# Mutating a nanobody against a BON domain-containing protein

The target is a BON domain-containing protein from a Caldilineaceae bacterium: MVKVSNNAAEKMVAWRVRDAMARHPSLNSASARIDVRTERNEAGQLVVVLHGWTLDEQLHRLAFRLAMNATACPVQIKLATADKPETKQRRKQKSDAAHI

The starting nanobody, numbered sequentially along its chain: EVQLAESGGGLVEPGGSLRLSCAASGRVSNINAMGWGRQAPGKQRELVATINTNGYTDYVDSVKGRFTISRDNAKNTVYLQMNSLKPEDTAVYYCNALFVTSEYRQAESWGQGTQVTVSS

Predicted complex (target, then binder):
């Protein structure tokens, strides 16, 4: 009845990648928030997907490299760069003259 | 830019063994992982075993304990030792390589495949 083996393998892959990131001193709560997910592509192949954000593009490259070094699966980046408030803010906050 | 050449397939009885080899050539310095996929008739291709440059391996559960992937970095070659073969292992086996094309991208290369048939 239960096919648990595929879920266990997916959890193991995600674990290794999270562990690699948790150990790197440049990736901490001040510099990044990375959610490591696994997905299957159209061919059924397991893919590691990095979601979330980092402070800059250099940290994107670091996260990608750490993931590639911790798994044999393909790695896809879906990270944002942490934006300045005006990039993240909606037009409502821009109309607030108190922030001039 | 990466070429892959498989060998080692054939016909074997259930319980038998085969060893597949895949040699990579071309721009091999950018390879970060190699492995094997397989495709049985009427089924989707599935990754079977992979190994990265740091020695991390992943296997599909149906082959764990029976198949072993290994890598000879000096020869840019990976091997798949297949033991205790079952009829459901019958497939075309394709070598696979993941290589870096930019700071955020990987690409795949696949070989032409080698047939493995397990039957009495």
């Amino acid at each position: 009845m239960v096919k648990v083996s595929n879920n266990a393998a997916e959890k193991m892959v995600a674990w290794r990648v999270r562990d690699a990131m948790a150990r790197h001193p440049s990736l901490n709560s001040a510099s990044a928030r990375i959610d490591v997910r696994t997905e299957r592509n159209e061919a059924g192949q397991l893919v590691v997907v990095l979601h979330g954000w980092t402070l800059d593009e250099q940290l994107h490259r670091l996260a990608f490299r750490l993931a590639m070094n911790a798994t044999a699966c393909p790695v896809q980046i879906k990270l944002a760069t942490a934006d300045k408030p005006e990039t993240k803010q909606r037009r409502k906050q821009k109309s607030d003259a108190a922030h001039i | 830019e990466v070429q892959l050449a498989e060998s080692g397939g054939g016909l074997v009885e259930p319980g038998g063994s085969l060893r597949l080899s895949c040699a990579a050539s071309g721009r091999v310095s950018n390879i970060n992982a190699m492995g094997w996929g397989r495709q049985a008739p009427g089924k989707q291709r599935e990754l079977v075993a992979t190994i990265n440059t740091n020695g991390y391996t992943d296997y599909v559960d149906s082959v764990k304990g029976r198949f072993t992937i290994s890598r000879d970095n000096a020869k840019n070659t990976v091997y798949l030792q297949m033991n205790s073969l079952k009829p459901e292992d019958t497939a075309v086996y394709y070598c696979n390589a993941l290589f870096v094309t930019s700071e955020y991208r990987q690409a795949e290369s696949w070989g032409q495949g080698t047939q493995v048939t397990v039957s009495s």

All the structures and outcomes here are computed predictions, and none has been tested in the lab.

1. What do methionine in place of Asn32 and tryptophan in place of Thr57 do to the strength of the complex? They are predicted to weaken it greatly. In the starting nanobody, Asn32 in CDR1 rests against the target's Met68, while Thr57 in CDR2 only grazes the target's Arg16. The variant has no reliable modelled pose, so its contacts can't tell us which larger side chain is responsible.

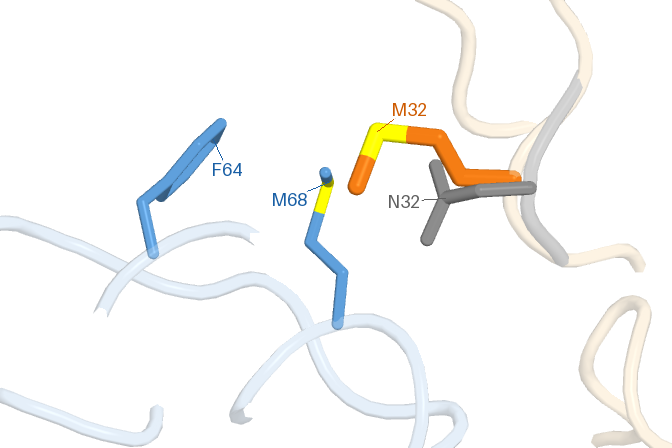
Methionine in place of Asn32, overlaid on the earlier pose near the target's Phe64 and Met68, with the old side chain gray, the new one orange and the target blue. In every panel, a dashed line is a polar contact in that particular model; the discussion ignores those that don't recur across predictions.

2. Do phenylalanines in place of Thr50 and Asn52 enhance affinity, reduce it or leave it alone? They sharply reduce predicted affinity, and no convincing pose emerges. Both CDR2 residues originally touch the target's Ala72, and Asn52 also hydrogen-bonds to the backbone of target residues Met68, Asn69 and Thr71. Phenylalanine can't make those bonds, and two rings may crowd this spot. We keep the starting design.

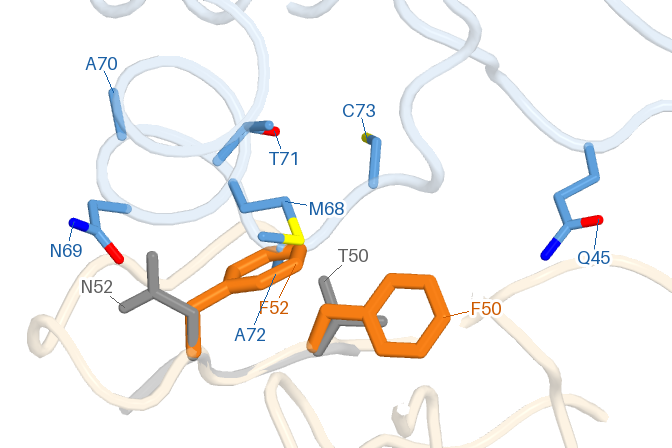
Phenylalanines in place of Thr50 and Asn52, overlaid on the earlier pose beside target residues Met68 to Cys73.

3. Is binding lost with tyrosine in place of Asp58? No, the model predicts a gain. This CDR2 position gives up a salt bridge to the target's Arg16 and instead packs against target residues Val13, Leu46 and Cys73. The binder's Thr50 also picks up a hydrogen bond to the backbone of the target's Ala72. Covering a greasy patch with a ring seems to be worth more than the charge pair, and this becomes the best design so far.

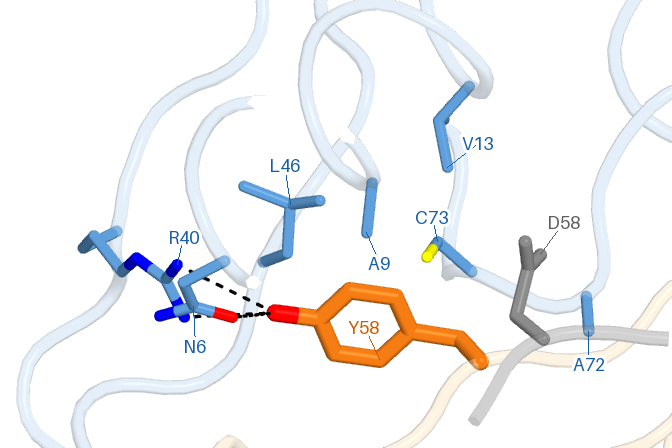
Tyrosine in place of Asp58, with the target's Val13, Arg40, Leu46 and Cys73.

4. Is a variant with phenylalanine in place of Tyr58 and threonine in place of Glu108 worth pursuing? Not for binding, which is predicted to stay about the same. The new ring keeps the target's Val13 and Leu46 and trades its Cys73 for Ala9. In CDR3, Glu108 now only brushes the target's Gln45, and threonine makes no lasting contact. The ring probably matters more than tyrosine's hydroxyl, but neither mutation is kept.

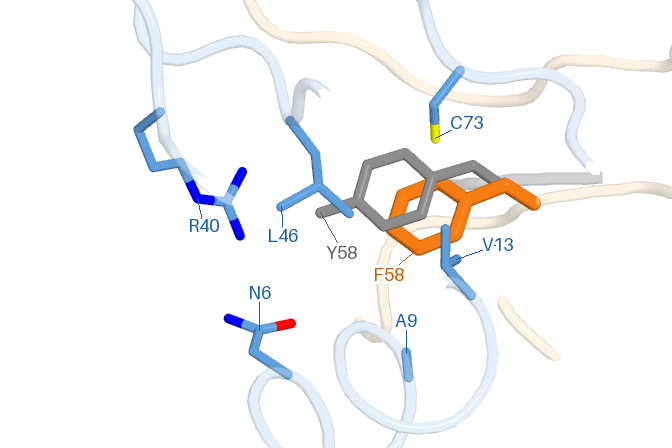
Phenylalanine in place of Tyr58, with the target's Ala9, Val13, Leu46 and Cys73.

5. Does leucine in place of Tyr56 favour or disfavour binding? The prediction is that it disfavours binding. Tyr56 in CDR2 lies against the target's Arg16, Asn69 and Ala70, and leucine exchanges the Asn69 contact for Thr71. Farther away, the binder's Leu47 leaves the target's Gln45, and its Tyr104 loses a hydrogen bond to the backbone of the target's Glu57. A broad, flat ring may seat the nanobody better than a branched chain, so tyrosine stays.

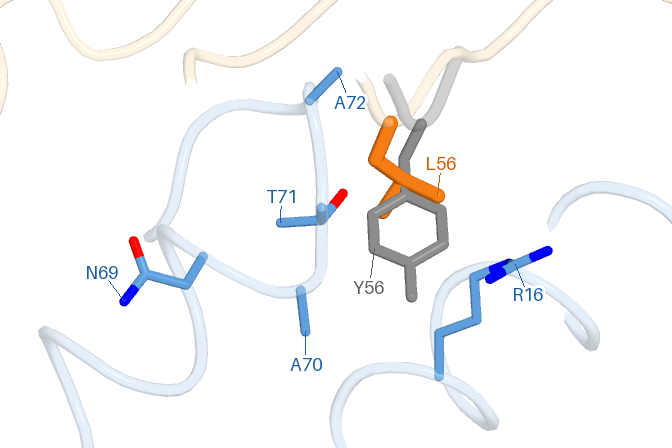
Leucine in place of Tyr56, with the target's Arg16, Asn69, Ala70 and Thr71.

6. Is aspartate in place of Tyr104 tolerated without loss of affinity? No, predicted affinity falls steeply. Tyr104 in CDR3 lies along the target's helix at Glu57, His60 and Arg61, hydrogen-bonding to both the backbone and side chain of Glu57. With aspartate, the model finds no dependable pose. The short acid probably covers too little surface and may be repelled by that glutamate.

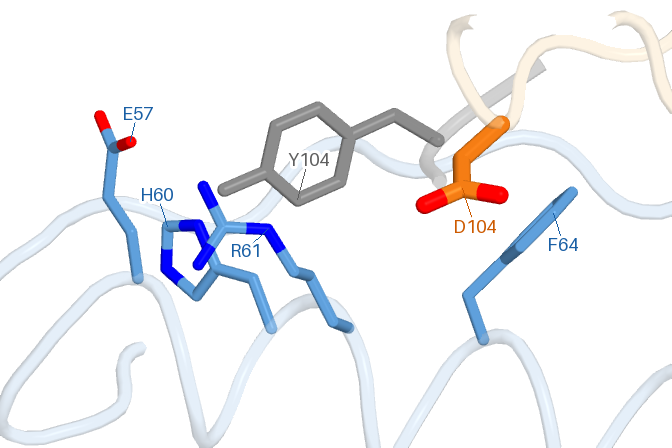
Aspartate in place of Tyr104, overlaid on the earlier pose near the target's Glu57, His60 and Arg61.

7. What does tryptophan in place of Asn52 do to the strength of the complex? It makes the modelled complex much weaker, with no trustworthy pose. Asparagine's compact amide bonds to the target backbone at Met68, Asn69 and Thr71, where a helix runs out into a loop. A bulky indole is unlikely to reproduce that arrangement, so Asn52 remains.

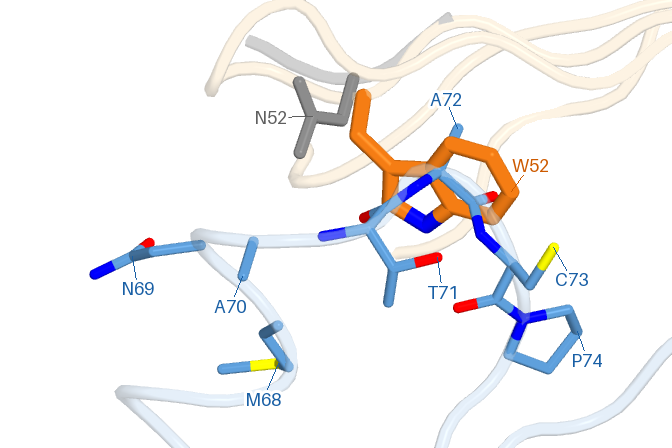
Tryptophan in place of Asn52, overlaid on the earlier pose beside target residues Met68 to Pro74.

8. How should we class glutamine in place of Arg105 together with arginine in place of Glu108? The pair is predicted to enhance affinity. Both sit in CDR3 at the fringe of the interface. Position 105 skims the target's Phe64 before and after, while position 108 adds a faint touch on the target's Pro74 to its existing one on Gln45. The binder's Tyr104 also gains packing against the target's Ile77, which may help, though neither mutation can be credited alone. Both join the best design so far.

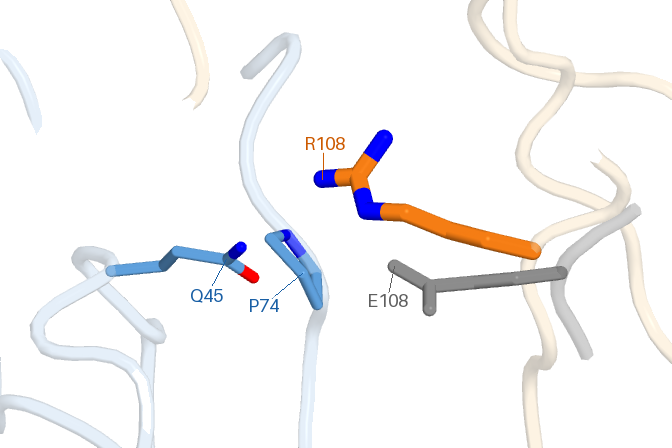
Arginine in place of Glu108, with the target's Gln45 and Pro74.

9. Is binding lost with aspartate in place of Gln106? Yes, predicted binding declines. Gln106 in CDR3 packs against the target's Phe64 and Met68 and hydrogen-bonds to its Val75 backbone, whereas aspartate holds no steady contact. The nanobody shifts, forming a salt bridge from its Asp61 to the target's Arg40, but its Tyr58 slips off the target's Val13. Aspartate is probably too short and too charged for this nonpolar neighbourhood, and glutamine stays.

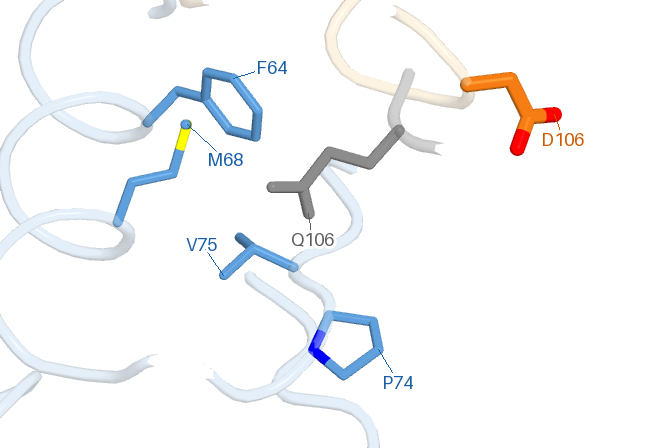
Aspartate in place of Gln106, with the target's Phe64, Met68, Pro74 and Val75.

10. Is phenylalanine in place of Asn52, on its own, worth pursuing? No, it is predicted to bind far worse. The ring still touches the target's Thr71 and Ala72, but asparagine's backbone hydrogen bonds are gone. The pose moves, and the binder's Asn54 and Tyr56 lose their respective holds on the target's Asn69 and Arg16. New backbone bonds from CDR3 to the target's Val75 and Ile77 apparently can't compensate.

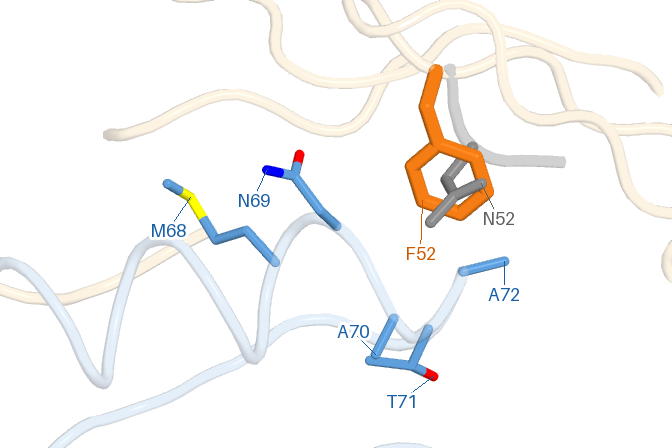
Phenylalanine in place of Asn52, with target residues Met68 to Ala72.

11. Do proline in place of Ala33 and histidine in place of Leu98 favour or disfavour binding? They strongly disfavour it in the model. In CDR1, proline extends alanine's contact with the target's Ala72 to Cys73 and Pro74, and in CDR3, histidine touches that Pro74 just as leucine does. The binder's Asn32 swaps packing on the target's Met68 for a backbone hydrogen bond, and its Tyr58 loses the target's Cys73. These contacts don't explain so large a drop. Proline may strain the backbone, or histidine may be too polar here, and both are discarded.

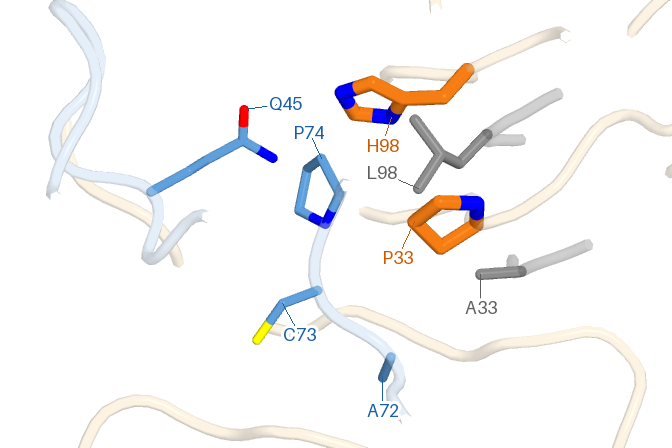
Proline in place of Ala33 and histidine in place of Leu98, with the target's Ala72, Cys73 and Pro74.

12. Are arginine in place of Phe99 and valine in place of Thr101 tolerated without loss of affinity? Yes, and predicted affinity even improves. Neither CDR3 position keeps steady contact with the target, before or after. The one new contact is a hydrogen bond from the binder's Asn32 to the backbone of the target's Met68. The benefit may be indirect, perhaps through the shape of the loop, and both mutations go into the best design so far.

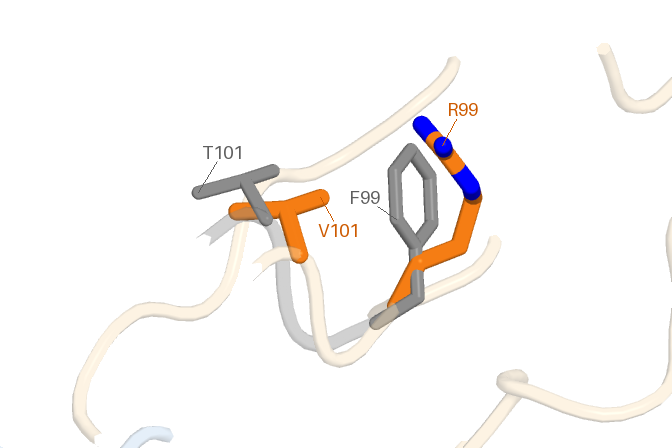
Arginine in place of Phe99 and valine in place of Thr101, with no target residue near enough to be drawn.

13. What do isoleucine in place of Thr50 and lysine in place of Tyr58 do to the complex? They are expected to weaken it severely, and no credible pose remains. Thr50 hydrogen-bonds to the backbone of the target's Ala72, which isoleucine's side chain can't do. Tyr58 covers the target's Val13, Leu46 and Cys73 and bonds to its Arg40, so lysine would bring a positive charge to a greasy patch beside an arginine. Either mutation could account for the loss.

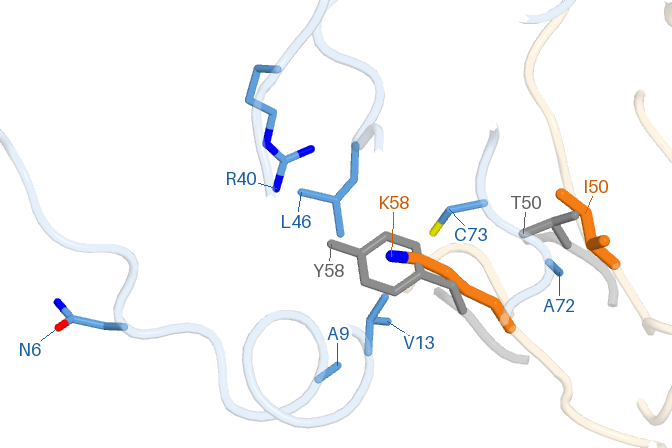
Isoleucine in place of Thr50 and lysine in place of Tyr58, with the target's Val13, Arg40, Leu46, Ala72 and Cys73.

14. Are glutamine in place of Asn52 and phenylalanine in place of Leu98 helpful, harmful or neutral for affinity? They are predicted to be very harmful, and the model can't place the variant with confidence. Glutamine keeps the amide, but its extra carbon may spoil the fit to the target backbone at Met68, Asn69 and Thr71. Phenylalanine could also be too big where leucine meets the target's Pro74, so the cause stays uncertain.

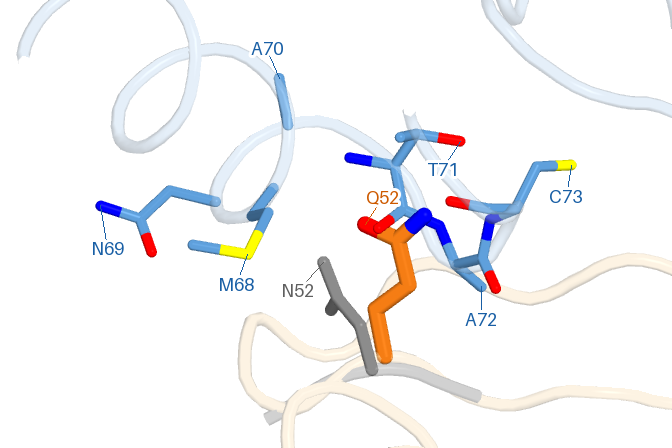
Glutamine in place of Asn52, overlaid on the earlier pose beside target residues Met68 to Cys73.

15. Is binding lost with alanine in place of Glu103? No, predicted binding is about the same. Glu103 in CDR3 forms a salt bridge with the target's Arg61, and alanine keeps only the packing against it. The charge pair seems to add little, perhaps because water competes for both partners. With nothing gained, glutamate stays.

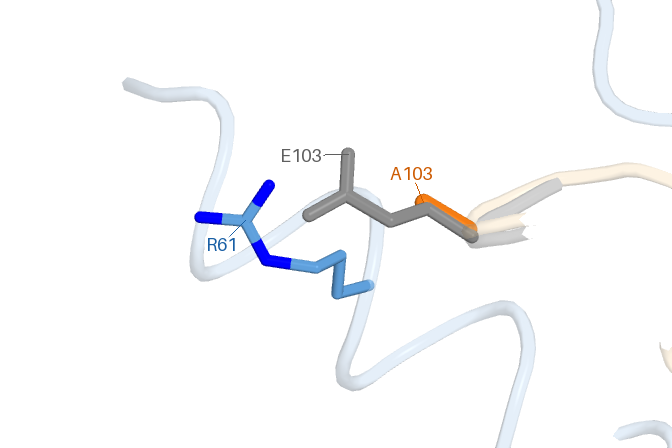
Alanine in place of Glu103, with the target's Arg61.

16. Is a variant with leucine in place of Asn52 and glutamine in place of Glu103 worth pursuing? No, it is predicted to bind worse. Glutamine turns the salt bridge with the target's Arg61 into a hydrogen bond. Leucine touches the target's Asn69, Thr71 and Ala72 but makes none of asparagine's backbone bonds. The pose shifts, bringing the binder's Tyr58 to the target's Ala70 and Ala72, while the binder's Thr50 loses its hydrogen bond and Tyr56 leaves the target's Arg16 and Asn69. Since alanine is tolerated at position 103, leucine is the likelier cause.

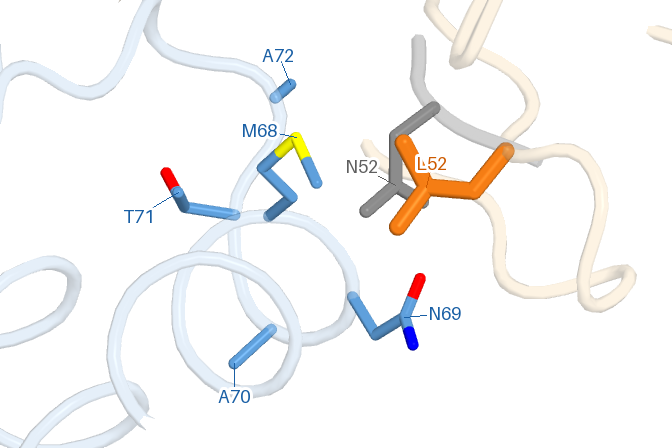
Leucine in place of Asn52, with target residues Met68 to Ala72.

The best design overall comes from round 12 and carries Tyr58, Arg99, Val101, Gln105 and Arg108. It is predicted to bind far better than the starting nanobody, with moderate confidence in the modelled interface.

Its sequence is: EVQLAESGGGLVEPGGSLRLSCAASGRVSNINAMGWGRQAPGKQRELVATINTNGYTYYVDSVKGRFTISRDNAKNTVYLQMNSLKPEDTAVYYCNALRVVSEYQQARSWGQGTQVTVSS

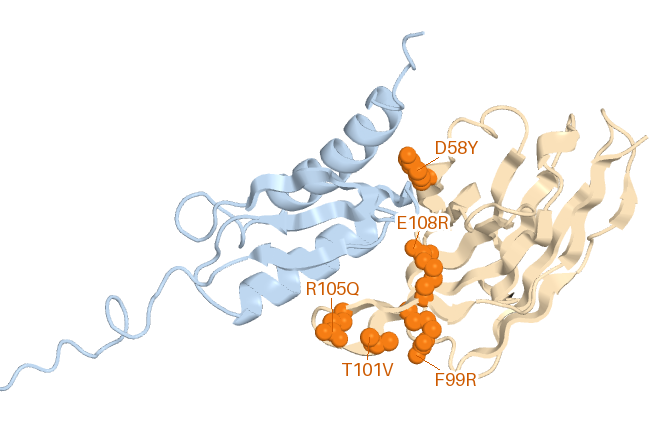
The final complex, with the target pale blue, the nanobody pale orange and the side chains that differ from the start as orange spheres.

So what does this target want from a binder? The predictions favour small polar side chains that hydrogen-bond to its backbone from Met68 to Ala72, supplied by the binder's Asn32, Thr50, Asn52 and Asn54. Asn52 has the strongest support, since every variant replacing it fares worse.

Around that core, they favour aromatic rings at three binder positions: 58 over the target's Val13 and Leu46, 56 against its Arg16 and Asn69, and 104 along its helix from Glu57 to Arg61. The binder's long, neutral Gln106 suits the target's Phe64, Met68 and Val75 backbone, while the binder's Leu98 and Val100 give nonpolar cover to the target's Pro74 and Met68.

The salt bridges to the target's Arg16 and Arg61 look dispensable, and CDR3 positions with little or no contact leave room for predicted gains. The things to avoid are bulky or nonpolar replacements for the binder's Asn52, aspartate at 104 or 106, leucine at 56 and, on the evidence of paired mutations only, larger nonpolar side chains at 50.